Q: The target is a bacterial Rieske domain-containing protein: MTGTRVVEASAIPHPGDFITVRVDATPYLVTHDANGQVHVLVNTCTHQAATVCRATSGNADSFECPNHFWVYRNDGTFVGSRLALATGREAPADPSKNLASVPFTVADGWIVAHTD

The starting binder is a nanobody: EVQLVESGGGLVKPGGSLRLSCAASGFIIILYSMAWFRQAPGKEREFVSAIRFSGSTTYADSVKGRFTISRDNAKNSLYLQMNSLRAEDTAVYYCARGRPYYPPDRPSNVDYWGQGTLVTVSS

Computed backbone of the complex, before any changes:
């Protein structure tokens, strides 16, 4: 029954919408993907722990970490570095490189993250 | 330095086809939403089509079904295949790079423009 309210679902109503928010030292990246699914992701690059998305909100289907240019889909999937993608090649699938995904529920119009 | 260079414009009869190209330099096009706009003489610049990182495409209603946007990430190039051309398609066509985190569906959401290529559809 316990969790952390991170954002109202109405804040990301359209495919591609995202919002970033920090709650209790955890930086969240909350996204709405092209399939209508919400993702609650930790906004921390899996390379060397930089903040991936530094915008507060917007609309995007991918995010590029500014430090070493690792690129993630808005479902959190790692797809490669900037330079690798310039050659037309996505990285092989590797779940250990994906952004951390946080279980959540929707309660009273809020997206509620469950980190315990 | 960001540059967008369009080519492939010309004179074509109604019902004909043209393929526009846009060579991008100074950035990697897959990482941005890319778009085509057009401007007829005396008119405002209007949205034609866009393609996102995912490959998802959008089209203005006036061109849907006739135009196809595509890109070649290895050549860092954007394309517009224009079929079933009509006189009202006569315009200067511009390649555009969208601002990060904004859909490039209006000129204010574009951060870089090409110089344009003229398409004239006339008997």
């Amino acid at each position: 029954m316990t969790g952390t309210r991170v954002v109202e679902a109405s804040a990301i109503p359209h495919p591609g919408d995202f919002i970033t928010v920090r709650v209790d030292a955890t930086p969240y990246l909350v996204t709405h993907d092209a399939n209508g699914q919400v993702h609650v992701l930790v906004n921390t690059c899996t390379h060397q722990a930089a903040t991936v998305c530094r915008a507060t909100s917007g609309n995007a289907d991918s995010f590029e970490c500014p430090n070493h240019f690792w690129v993630y889909r808005n479902d959190g999937t790692f797809v490669g570095s900037r330079l690798a993608l310039a050659t037309g090649r996505e990285a092989p699938a590797d779940p250990s490189k994906n952004l951390a995904s946080v279980p959540f529920t929707v309660a009273d119009g809020w997206i509620v993250a469950h980190t315990d | 330095e960001v540059q967008l260079v369009e080519s492939g414009g010309g004179l074509v009869k109604p019902g004909g086809s043209l393929r526009l190209s846009c060579a991008a330099s100074g950035f990697i096009i897959i990482l941005y939403s890319m778009a085509w706009f057009r401007q007829a003489p005396g008119k405002e610049r209007e949205f034609v089509s866009a393609i996102r990182f995912s490959g998802s495409t959008t089209y203005a209603d006036s061109v849907k079904g006739r135009f196809t946007i595509s890109r070649d990430n290895a050549k860092n190039s954007l394309y517009l295949q224009m079929n079933s051309l009509r006189a009202e398609d006569t315009a200067v066509y511009y390649c555009a790079r969208g601002r990060p985190y904004y859909p490039p569906d209006r000129p204010s959401n574009v951060d870089y423009w090409g110089q344009g290529t003229l398409v004239t559809v006339s008997s």

A: Every structure and effect described here is computed rather than measured, and rests on how a structure prediction rates the interface.

Q: With residues numbered sequentially along each chain, what do F53Y and S56R do together in the binder's CDR2?

A: Predicted binding is greatly reduced. The binder's Phe53 rests against the target's Asp61, Ser62 and Val71, while Ser56 has no stable partner. The mutant cannot be placed reliably, so neither mutation can be singled out. The starting sequence remains the working design.

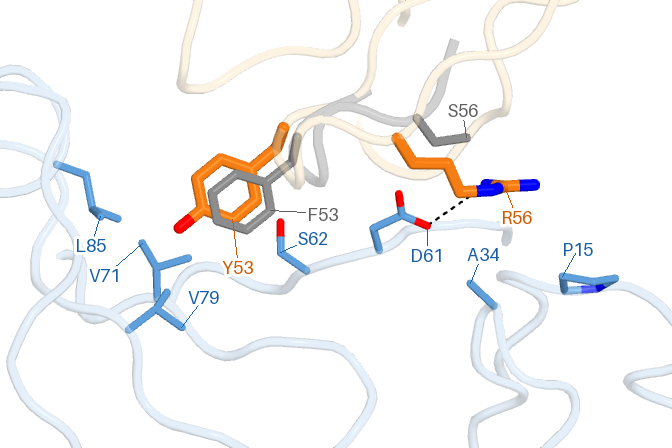
F53Y and S56R near target Pro15, Asp61, Ser62 and Val71, with old side chains gray, new ones orange and target residues blue. Dashes in these pictures mark polar contacts in a single prediction; only those that persist from model to model count as bonds in the text.

Q: What about I28P in CDR1?

A: It is computed to be favorable and is kept. Proline touches the target's helical Arg82 and Ala86, as isoleucine does. Nearby, binder Leu31 gains contact with target Leu85, and binder Tyr32 hydrogen-bonds to Arg82, although binder Arg52 loses its salt bridge to target Asp61. Proline restricts the backbone, which may help position its neighbors.

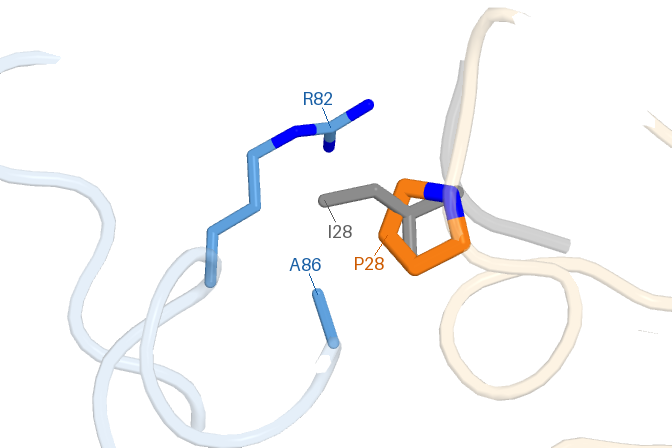
I28P beside target Arg82 and Ala86.

Q: And Y101F in CDR3?

A: The predicted effect is strongly negative. The binder's Tyr101 lies among the target's Phe18, Cys53, Ala55, Ala60 and Phe63, and pairs its backbone with that of Asn59. Phenylalanine lacks only the hydroxyl, yet no dependable complex emerges. That suggests the hydroxyl matters, though these contacts do not show why. Tyrosine stays.

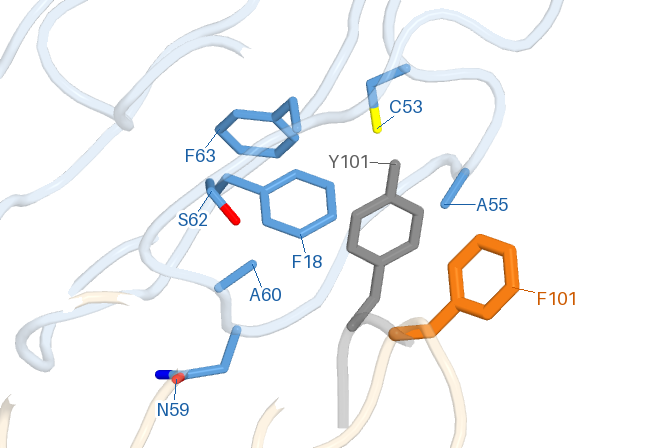
Y101F overlaid on the earlier design's pose, among target Phe18, Cys53, Ala60 and Phe63.

Q: How does Y102R fare next door?

A: Predicted binding is improved, and it joins the working design. The binder's Tyr102 only grazes target Asn59, whereas Arg102 forms a backbone-to-backbone hydrogen bond with it. The benefit may therefore come from how the loop sits, since the new charge finds no evident partner.

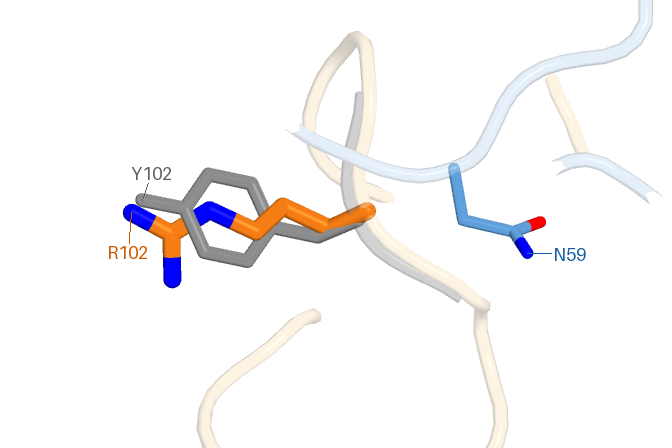
Y102R beside target Asn59.

Q: What happens with R52Y in CDR2?

A: It is expected to reduce affinity sharply and is dropped. The binder's Arg52 hydrogen-bonds to the target's Asn59 and touches Ala60 and Asp61. With tyrosine, the binding geometry becomes uncertain, perhaps because CDR2 no longer offers a positive charge near the acidic Asp61.

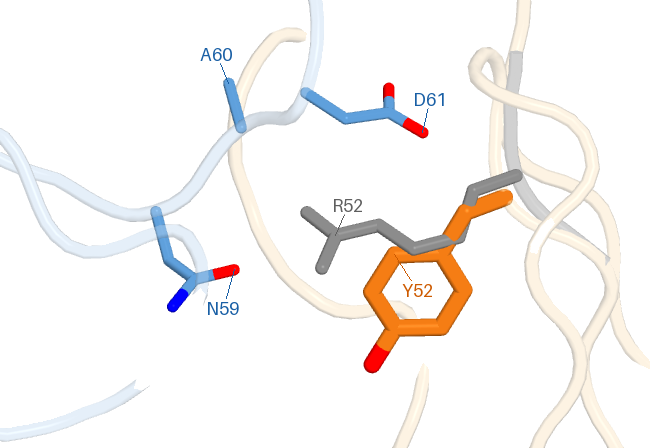
R52Y overlaid on the earlier design's pose, near target Asn59, Ala60 and Asp61.

Q: What does F53Y do alone?

A: It is computed to be unfavorable, so phenylalanine stays. The binder's Phe53 now contacts the target's Ser62, Val71, Val79 and Leu85. Tyrosine adds hydrogen bonds with target Glu90 and Asp61 but leaves Val71 and Leu85, and binder Arg102 loses its backbone bond. The polar gains apparently do not cover these losses.

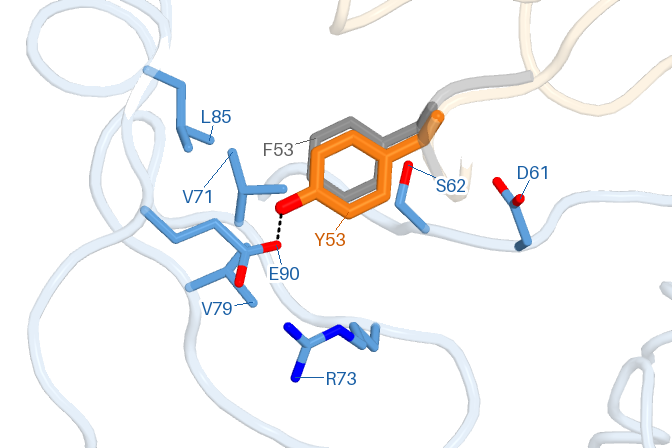
F53Y among target Asp61, Val71, Val79, Leu85 and Glu90.

Q: Suppose F53Y comes with S54G and R102F?

A: Predicted binding is much reduced, and none is kept. The binder's Tyr53 again reaches target Glu90, but Gly54 gives up both hydrogen bonds that serine makes with target Asp61. Binder Phe102 also loses the backbone bond to target Asn59. Either loss could contribute, despite a restored salt bridge between binder Arg52 and Asp61.

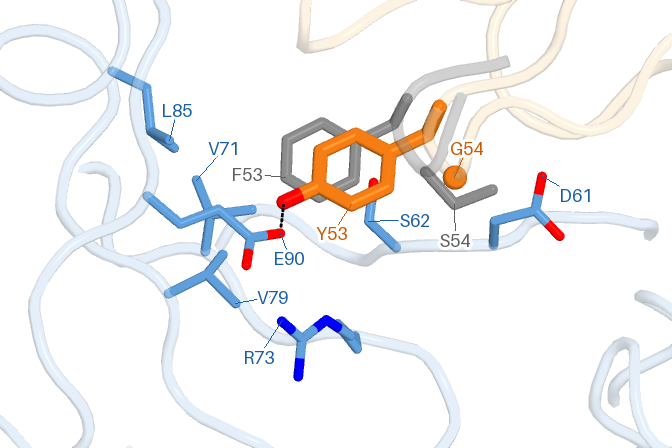
F53Y and S54G near target Asp61, Ser62 and Glu90.

Q: What about a small side chain there, F53S?

A: The predicted effect is markedly negative, leaving the working design as it is. Serine only brushes the target's Asp61 and Ser62, and the nonpolar contacts with Val71, Val79 and Leu85 disappear. Binder Tyr32 also loses its hydrogen bond to target Arg82. This position seems to need the bulk of a ring.

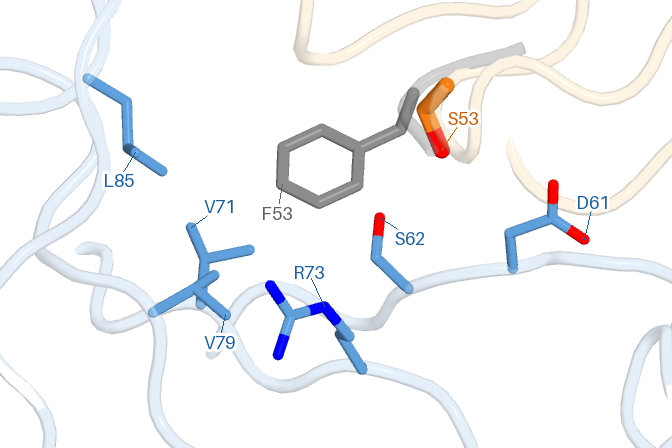
F53S facing target Ser62, Val71, Val79 and Leu85.

Q: How do F53Y and S56R behave on the present working design?

A: Predicted binding is essentially unchanged, so the pair is not adopted. The binder's Tyr53 trades nonpolar contacts for a hydrogen bond to target Glu90. Its Arg56 forms a salt bridge with target Asp61 and a hydrogen bond to the backbone of target Pro15, plausibly offsetting the cost of tyrosine. The same pair is very unfavorable in the starting sequence, which lacks I28P and Y102R, so the background matters.

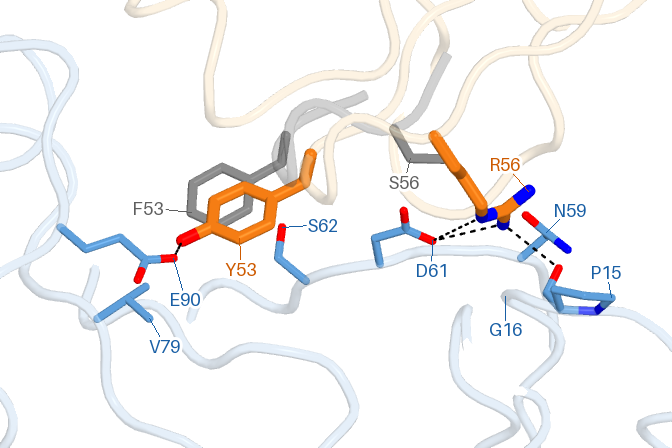
F53Y and S56R near target Pro15, Asp61, Ser62 and Glu90.

Q: And R52Y, F53Y and S56R together?

A: This mutant is expected to enhance affinity and becomes the working design. The binder's Tyr52 hardly engages the target, but Arg56 now hydrogen-bonds to target Asn59, as Arg52 does before the change, while also reaching target Pro15, Ala34 and Asp61. Binder Tyr53 bonds to target Glu90.

Only R52Y separates this mutant from the previous one, so a mutation that is damaging alone helps here. A likely reading is that one arginine suffices beside Asn59 and Asp61, and Arg56 fills the role more fully once Arg52 is gone.

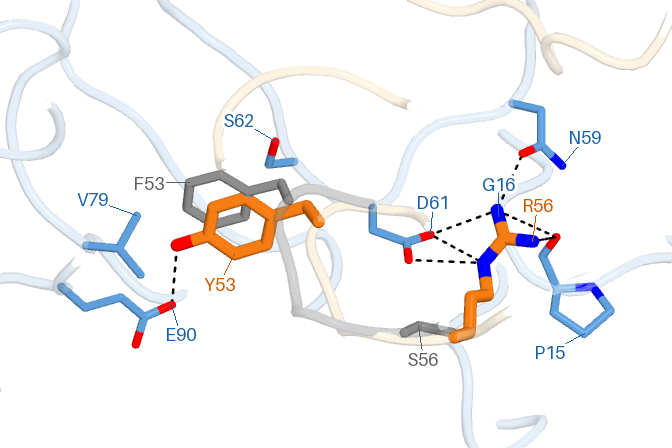
F53Y and S56R in the triple mutant, near target Pro15, Asn59, Asp61 and Glu90.

Q: What follows from the reversions P28I, Y52R and Y53F?

A: They are computed to be highly unfavorable and are discarded. The binder's Phe53 recovers its nonpolar contacts but loses target Glu90, and its Arg52 returns to target Asn59 and Asp61. In CDR1, Ile28 touches target Arg82, but Tyr32 loses its hydrogen bond there, while Ile30 and Leu31 part from target Leu85 and Val71. A looser CDR1 and competing arginines could both play a part.

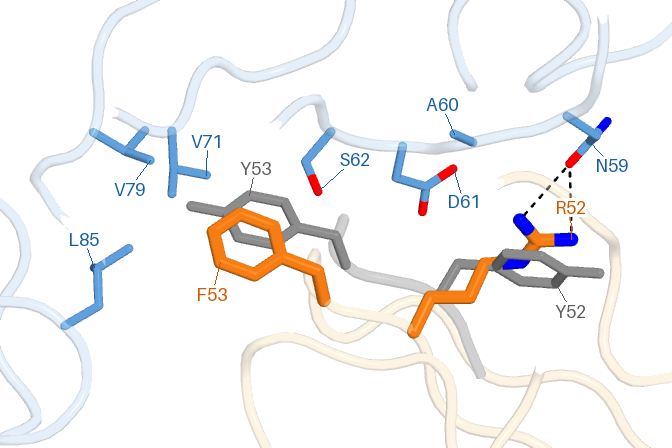
Y53F and Y52R near target Asn59, Asp61, Val71 and Leu85.

Q: What do S33A and P103Q do?

A: Their predicted effect is positive, and both are carried forward. Binder position 33 has no lasting target contact as either residue, and Gln103 touches target Asn59 just as proline does. Binder Ile30 even loses contact with target Leu85. The contacts do not explain the gain or show which mutation supplies it.

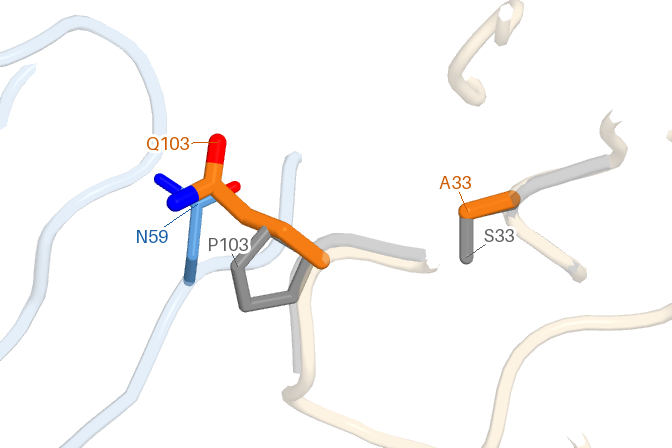
P103Q and S33A with target Asn59.

Q: How about P28I, Y52R and Q103P?

A: Predicted binding is steeply reduced, so the working design stands. The binder's Ile28 adds contact with target Arg82 and its Arg52 bonds to target Asn59, but Pro103 scarcely reaches Asn59. Binder Tyr32 loses its hold on Arg82, and Tyr53 sits less closely against target Glu90. Both mutants that restore Ile28 lose the Tyr32 hydrogen bond, consistent with proline organizing CDR1, though neither isolates that mutation.

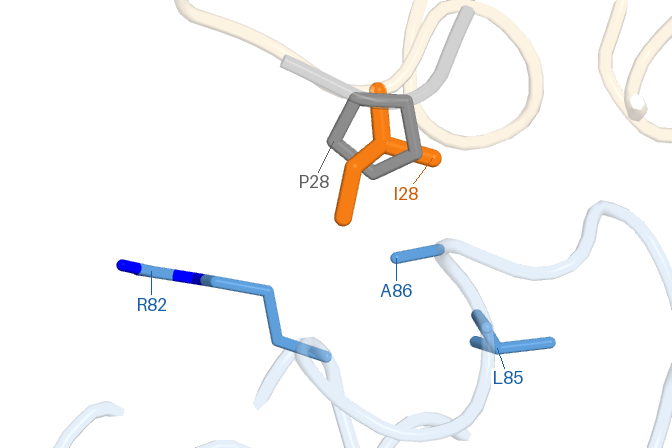
P28I beside target Arg82, Leu85 and Ala86.

Q: What is the effect of Y53F with R56G?

A: The pair is expected to reduce affinity substantially and is not kept. No trustworthy arrangement is predicted. Phenylalanine lacks the hydroxyl available to target Glu90, and glycine cannot replace arginine's reach to target Pro15, Asn59 and Asp61. As with R52Y alone, the binder has arginine at neither 52 nor 56, which may be the shared problem.

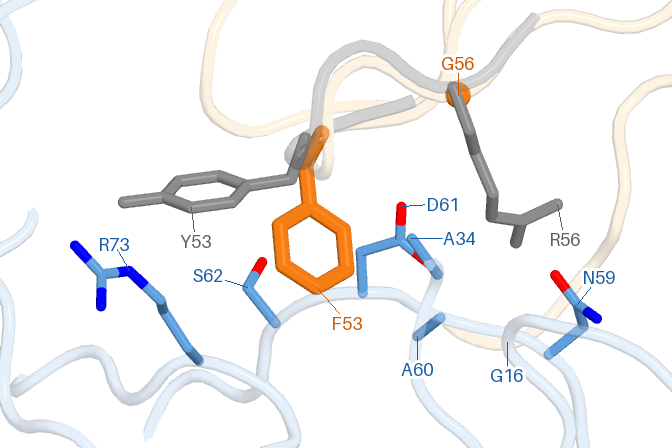
Y53F and R56G overlaid on the earlier design's pose, near target Ala34, Asn59, Asp61 and Ser62.

Q: And Y101N?

A: It is computed to be very unfavorable, and tyrosine is retained. The binder's Tyr101 now hydrogen-bonds to the backbone of target Glu64, besides nestling against target Phe18, Cys53, Ala60 and Phe63. The shorter, polar asparagine yields no reliable complex. Together with Y101F, this suggests the site needs both ring and hydroxyl.

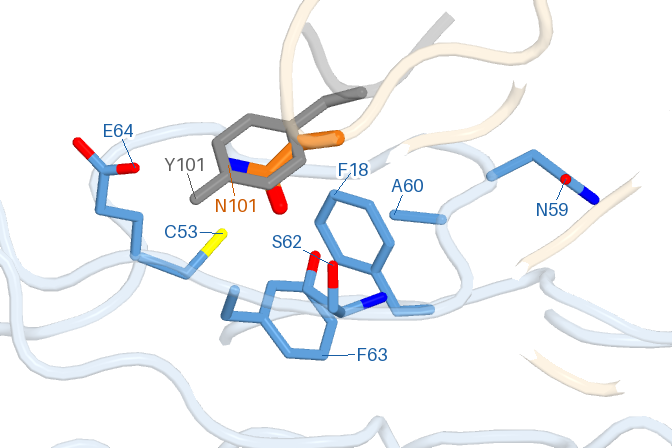
Y101N among target Phe18, Cys53, Phe63 and Glu64.

Q: What comes of P28L, L31T and Y53R?

A: The predicted effect is strongly negative, and all are set aside. In the working design, Pro28 meets target Ala86, Leu31 meets target Val71 and Arg82, and Tyr53 lies along target Asp61, Ser62 and Glu90. The mutant alters backbone rigidity, nonpolar surface and charge at once, and its placement is too uncertain to suggest one cause.

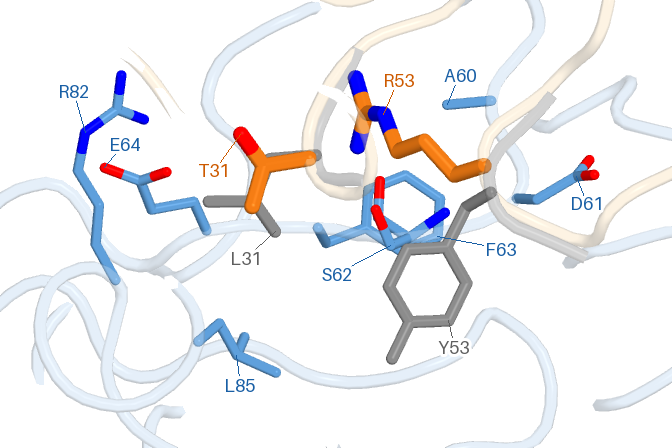
Y53R and L31T overlaid on the earlier design's pose, near target Asp61, Ser62, Arg82 and Leu85.

Q: What about L31F alone?

A: Predicted binding is greatly reduced, so leucine stays. The binder's Leu31 fits against target Val71 and Arg82, where a larger, rigid ring may lack room. That is only an inference, since the mutant has no dependable pose.

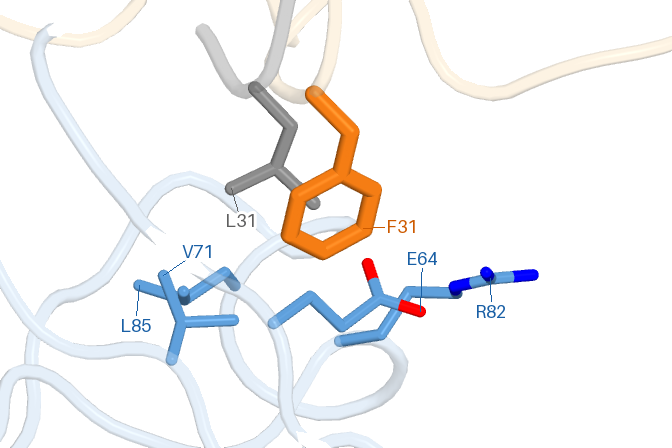
L31F near target Glu64, Val71, Arg82 and Leu85.

Q: Which design is best overall?

A: The one carrying I28P, S33A, R52Y, F53Y, S56R, Y102R and P103Q, whose predicted binding is far better than the start's: EVQLVESGGGLVKPGGSLRLSCAASGFPIILYAMAWFRQAPGKEREFVSAIYYSGRTTYADSVKGRFTISRDNAKNSLYLQMNSLRAEDTAVYYCARGRPYRQPDRPSNVDYWGQGTLVTVSS

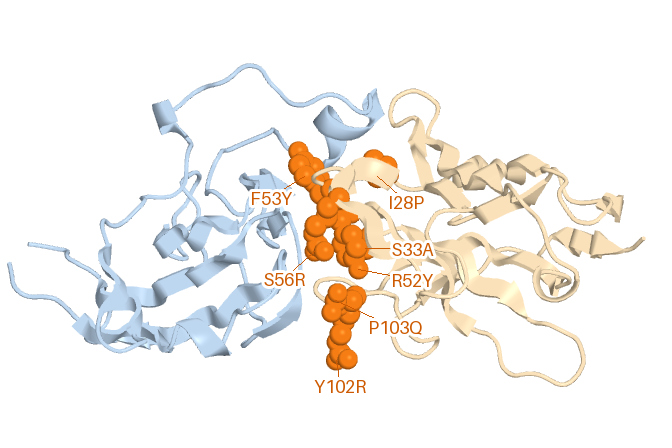
The final complex, with the target pale blue, the binder pale orange and side chains that differ from the start as orange spheres.

Q: What does this target want from a binder?

A: In CDR3, the predictions favor tyrosine at 101, against the target's Phe18, Cys53 and Phe63 and hydrogen-bonded to the backbones of Asn59 and Glu64. Arginine is preferred at 102, and binder Gln103 and Ala33 are favored as a pair for unclear reasons.

In CDR2, they favor serine at 54 bonding to target Asp61, and one arginine serving target Asn59 and Asp61. The best arrangement puts that arginine at 56, with tyrosines at 52 and 53, the latter reaching target Glu90. In CDR1, they favor Pro28, Leu31 and Tyr32 against the helical region around target Arg82 and Ala86.

They disfavor phenylalanine or asparagine at 101, serine at 53, phenylalanine at 31, and leaving both 52 and 56 without arginine. The CDR2 mutations are best taken as a set, since R52Y and F53Y each reduce predicted binding alone yet improve it when combined with S56R.